# Designing a nanobody against a Pseudomonas AraC family regulator

Target, an AraC family transcriptional regulator from Pseudomonas: MNSDHCTVLATVALKTTGLLKPWQVTTAKRLMLENLDTGITVTEVAQACSLSRSHFTRMFRDTMHVPPQQWMREQRLRKSKELLGGSGMMLAEIALECGFCDQSHFCRTFVKAEGISPQAWQRQASTQTEPLLNQGAHLYSSDATAAIYL

Starting nanobody, numbered sequentially along the chain: QVQLVESGGGLVQAGGSLRLSCAASESTSSIYDMGWFRQAPGPEREFVATIDWSSGTTYYRNSVKGRFTISRDNAKNTVYLQMNNMKPEDTAVYYCAAEDDDSDSLRYDYDYWGQGTQVTVSS

The two are predicted to dock like this:
């Protein structure tokens, strides 16, 4: 009986149990991102990773360095910045699309993270781009070439 | 489980003051945000004030800014709402609420709510 070999294998297995395996990280991120708007429970994500909720939460924190709730909040804010920058959507629509309860909740969460309101963020992004080029439809449509830049 | 217990509600005349307290049942805390909401007769509970638990930064509904002050005592896991120059439109049931980064829900909403405390402002 190879007791020394079995002991070494058990020791190695115990050292790797503290972190999510790559397939578990991929599964967790996919499920969380697919459910930004409606939400999902940590228990459901843990079950998909073949873990109890308590083990998943600890291993996620040790792997990702934030709890699942914080990671989810960060993804919602990232999506909201993309929508603020390019979608033309109203703030109430962006809030719903990103999974916030309402516009007020979205705005407060955004200010906590970014230090300025979503409206101020949007103005800042517009000022840093060249809005005259984005509004060049007047210039192009009056041009002899009849350019269709809308 | 974290339980929130409000106190300090009651009847006050317009122009008067009240102080609400909300204590969390446990000292261990993954709380992200904690604060106060209110519900007058009508369908929607409205935001009043919150405080970011780590930084202490405060946020207020515009209609209460300058009259209400939220504060915290981290050692007691308690949040306070000082309400000055109260108006009849401040009449509502006031609820304490907390967002917890260790709850089972990944829905972005407040995880714990108190039972509510009635505040009535008479003219």

All structures and binding effects described here come from computer prediction, not laboratory measurement.

## Step 1: Y59R

The binder's Y59, in CDR2, rests against target V111 and K112. What does arginine do there?

Prediction: The modelled interface improves, and this design becomes the parent. The binder shifts and R59 keeps only the K112 contact, which does not explain the gain.

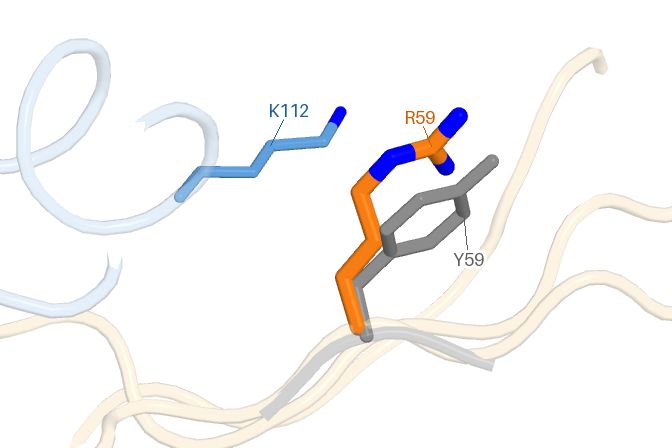
Y59R beside target K112, with the old side chain gray, the new one orange and target residues blue. Only one of the repeated predictions is pictured each time, with dashes for its possible hydrogen bonds; the text counts only contacts that most of the models share.

## Step 2: R59K+D102T

Binder R59 touches target K112, while D102 in CDR3 forms a salt bridge and a backbone hydrogen bond with target R53. How do lysine and threonine compare?

Prediction: The pair is predicted to be harmless, and the parent stays. Only the salt bridge is lost from these contacts, so it seems dispensable.

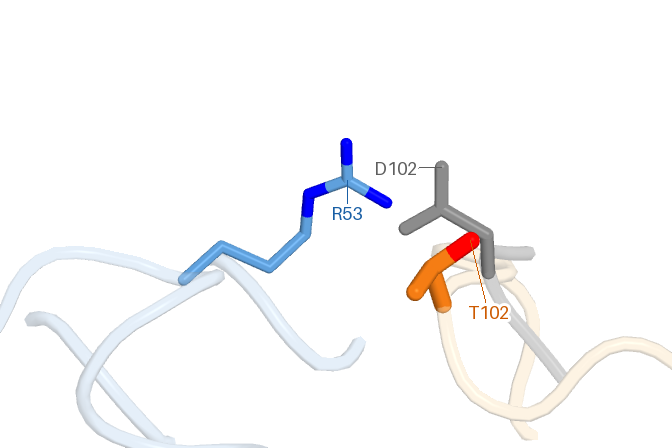
D102T with target R53.

## Step 3: Y108D

Y108 in the binder's CDR3 only grazes target R73 and H105. What if it becomes a small acid?

Prediction: The design ranks about level and is not kept. D108 gains a salt bridge to R73 and a backbone hydrogen bond to H105, with no net benefit.

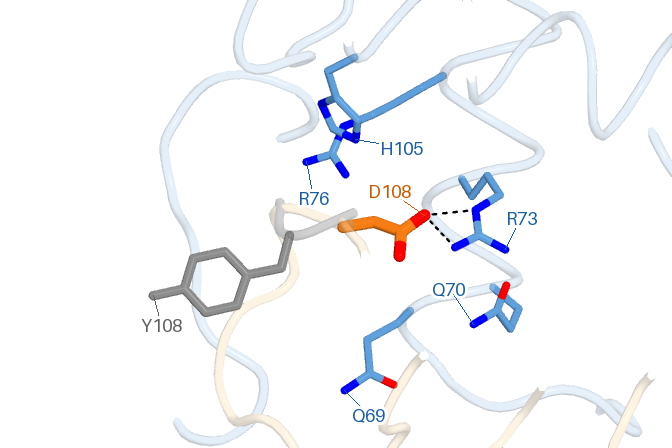
Y108D near target R73, R76 and H105.

## Step 4: D33W+D104Q+R107H

Binder D33, in CDR1, pairs with target K112. In CDR3, D104 pairs with target R53 and hydrogen-bonds to V42 and T43, while R107 touches target D37 and C101. What follows from replacing all three?

Prediction: The binder is far less likely to bind, by the model, which cannot place it reliably. Removing two acids that face positive charges is a plausible cause.

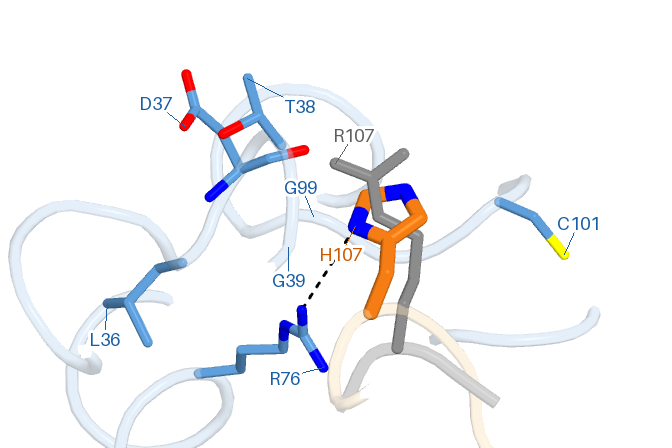
R107H near target D37, R76 and C101.

## Step 5: D109W

The binder's D109, in CDR3, lies against target H105 and forms a salt bridge with R108. How does tryptophan fare?

Prediction: The modelled interface deteriorates sharply. The pose moves, and W109 touches target C101 instead. A bulky, neutral ring probably suits this basic patch poorly.

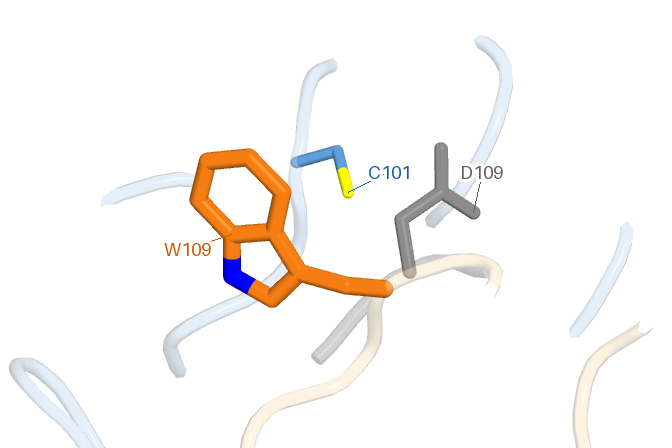
D109W with target C101.

## Step 6: Y32F+D101E

Binder Y32, in CDR1, contacts target P67 and Q70, and D101, in CDR3, pairs with target R61. What comes of removing a hydroxyl and lengthening the acid?

Prediction: This is a better predicted binder and the new parent. F32 stays on P67. E101 keeps the salt bridge, rests on target T57, R61 and P67, and adds a backbone hydrogen bond to Q69. Its longer reach may help, though neither substitution is tested alone.

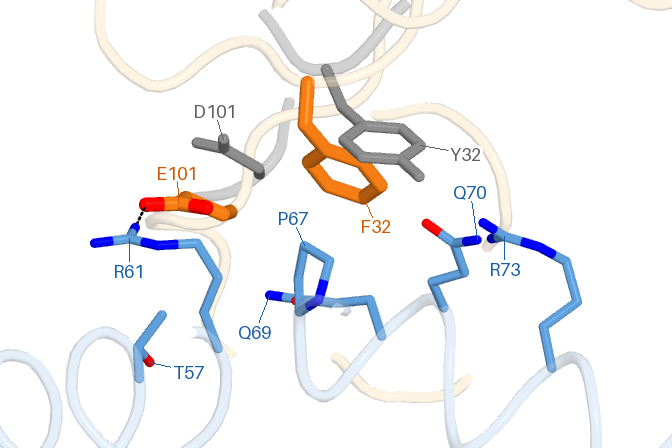
D101E+Y32F near target T57, R61, P67 and Q69.

## Step 7: D33R+E99M+R107M

Binder D33 and CDR3's E99 form salt bridges with target K112 and R73 respectively, and R107 touches target C101. What do an arginine and two methionines bring?

Prediction: The design ranks far lower, with no dependable placement. Two charge pairs are removed and R33 may repel K112, but no single culprit is established.

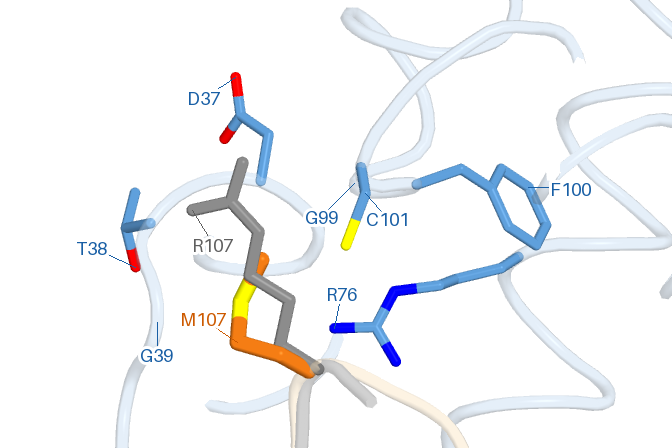
R107M near target R76 and C101.

## Step 8: E101D+Y108D

Binder E101 reaches target T57, R61, P67 and Q69, while Y108 touches target C101. How does aspartate serve at both positions?

Prediction: The result is a poorer predicted binder. D101 retains only the R61 salt bridge, and D108 merely brushes target R73 and H105. Since Y108D was neutral earlier, the shorter acid at 101 is the likelier cause.

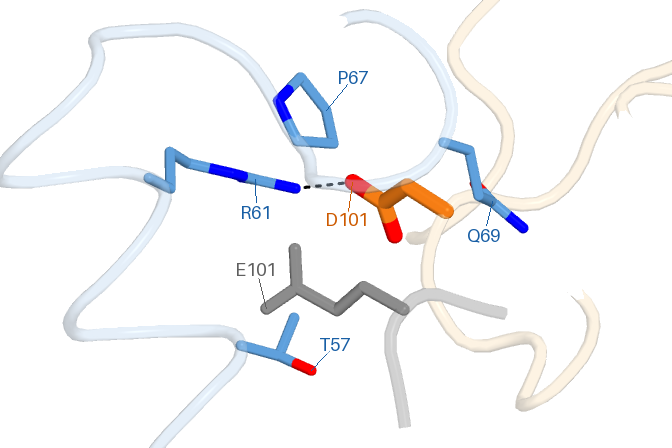
E101D near target T57, R61, P67 and Q69.

## Step 9: F32Y+R59I

Binder F32 sits on target P67, and R59 skims target K112 and A113. What happens with tyrosine and isoleucine?

Prediction: The modelled interface deteriorates. In a shifted pose, Y32 meets target R73, and I59 contacts target R108, V111, K112, I148 and L150. Binder F47 and T50 lose their contacts around K112, perhaps outweighing these gains.

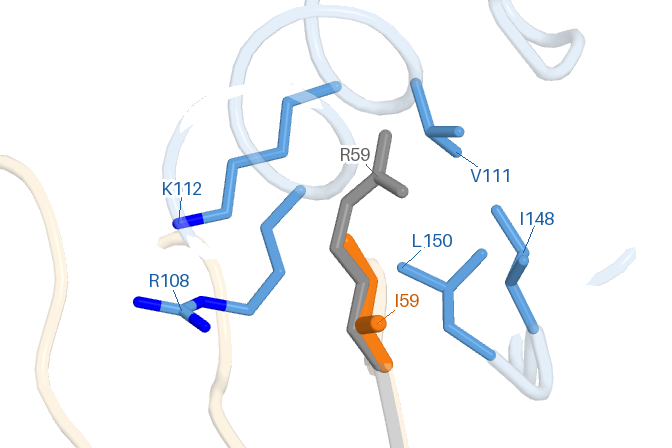
R59I among target R108, V111, K112, I148 and L150.

## Step 10: F32Y+D102E+D109N

Binder F32 touches target P67, D102 has a backbone hydrogen bond to target R53, and D109 lies loosely near target H105 and R108. How do three conservative substitutions fare?

Prediction: Together they are predicted to be very harmful. The binder shifts, bringing Y32 to target R73 and K112; E102 keeps its bond, and N109 makes little contact. Losing the charge at 109 may matter, as in step 5.

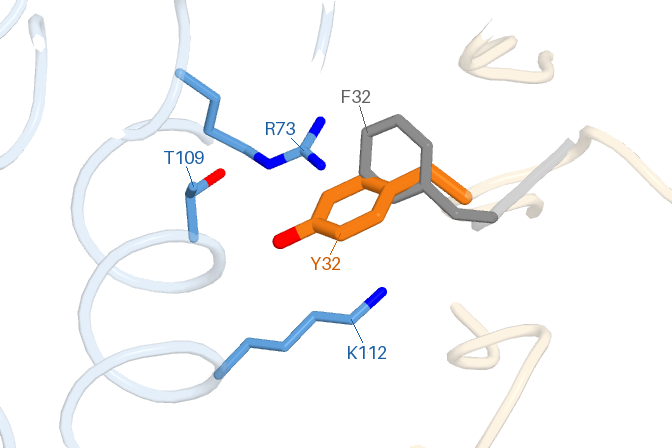
F32Y near target R73, T109 and K112.

## Step 11: R59S+S103I+L106F

Binder R59 skims target K112. In CDR3, S103 has a backbone hydrogen bond to target Q69, and L106 fills a pocket including target M32, I40, V42 and M72. What is the effect of shrinking the first and enlarging the others?

Prediction: The design ranks much lower. S59 and I103 change little in their contacts, and F106 additionally reaches target V45, but binder D104 loses its backbone pairing with V42. The larger residues may distort the loop.

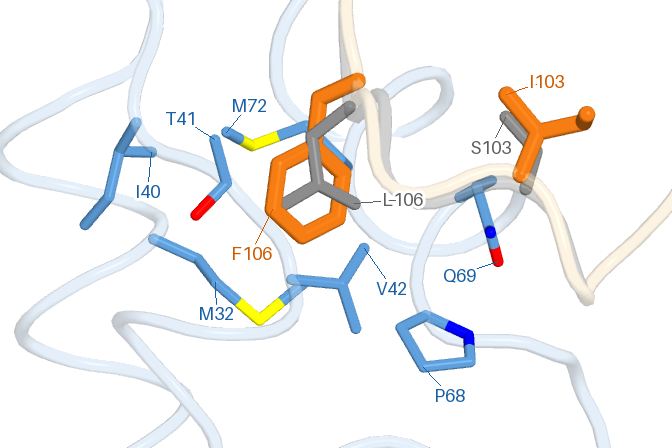
L106F+S103I near target M32, I40, V42, Q69 and M72.

## Step 12: D104Q+S105H+R107E

Binder D104 grips target V42, T43 and R53, S105 grazes target V42 and Q69, and R107 touches target C101. What does rewriting this stretch of CDR3 do?

Prediction: By the model, binding becomes much less likely. H105 and E107 of the binder make only faint contact. Q104 loses the R53 salt bridge and the T43 hydrogen bonds, probably weakening an anchor.

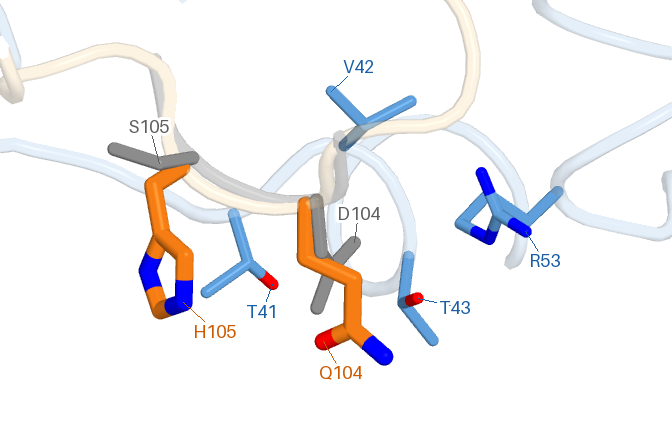
D104Q+S105H near target T41, V42, T43 and R53.

## Step 13: R59I

Binder R59 still only skims target K112 and A113. What does isoleucine do by itself?

Prediction: It is predicted to be very harmful. The pose shifts, and I59 contacts target R108, V111 and K112 but misses I148 and L150. Binder F47 loses V111 and K112, apparently without enough compensation.

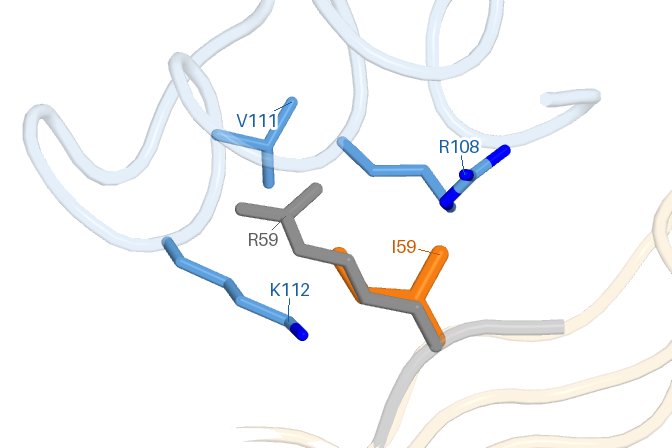
R59I with target R108, V111 and K112.

## Step 14: F32Y+R59I+Y108D

Binder F32 touches target P67, R59 skims K112, and Y108 touches C101. How do these three substitutions behave together?

Prediction: The modelled interface improves, giving a new parent. Y32 moves to target R73 and I59 reaches target I148 and L150, while binder T58 and Y60 pair backbones with I148 in a target strand. D108 hydrogen-bonds to target H105 and the C101 backbone. Y108D is the only difference from step 9, so it tips the balance here, perhaps by steadying the shifted pose.

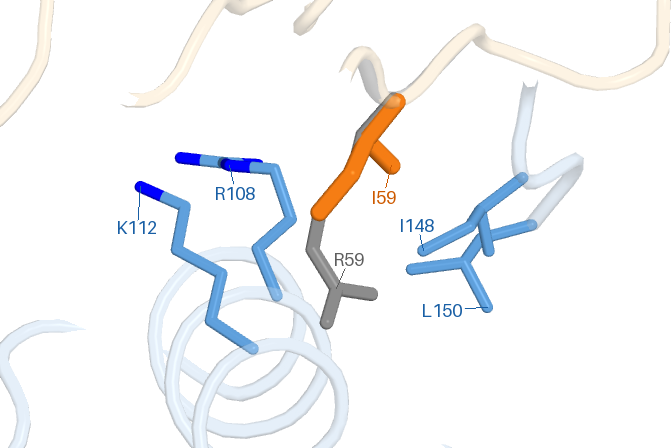
R59I among target R108, K112, I148 and L150.

## Step 15: Y32S+D52H+Y110L

Binder Y32 rests on target R73, D52 in CDR2 grazes target K112, and Y110 in CDR3 contacts target H105 and hydrogen-bonds to R108. What follows from replacing them?

Prediction: The design ranks lower. S32 has no stable contact, H52 remains marginal, and L110 only brushes R108. Losing both aromatic contacts is the likely cost.

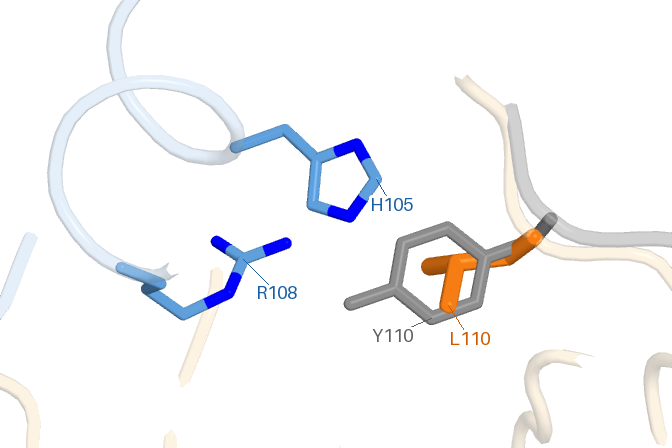
Y110L with target H105 and R108.

## What the predictions favor

The best design comes from step 14. It carries Y59I+D101E+Y108D relative to the start and is a far better predicted binder.

Final sequence: QVQLVESGGGLVQAGGSLRLSCAASESTSSIYDMGWFRQAPGPEREFVATIDWSSGTTIYRNSVKGRFTISRDNAKNTVYLQMNNMKPEDTAVYYCAAEDEDSDSLRDDYDYWGQGTQVTVSS

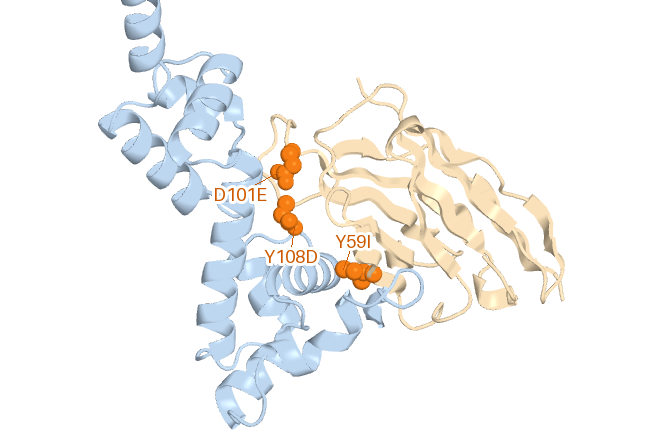
The final complex, with the target pale blue, the binder pale orange and side chains differing from the start as orange spheres.

The predictions favor binder acids facing the target's basic residues: D33 at K112, E101 at R73, D102 at R61 and D104 at R53. They also favor leucine at binder position 106, in the pocket around target M32, I40 and M72, and aromatic rings at 32 and 110, against target R73 and H105.

Binder I59 lies on target I148 and L150, with its neighbors pairing along that strand, but it ranks higher only alongside Y32 and the small, hydrogen-bonding D108.

The predictions argue against I59 alone, against removing the acids at 33, 104 or 109, and against extra bulk at 103 and 106, although most of these warnings rest on combined substitutions.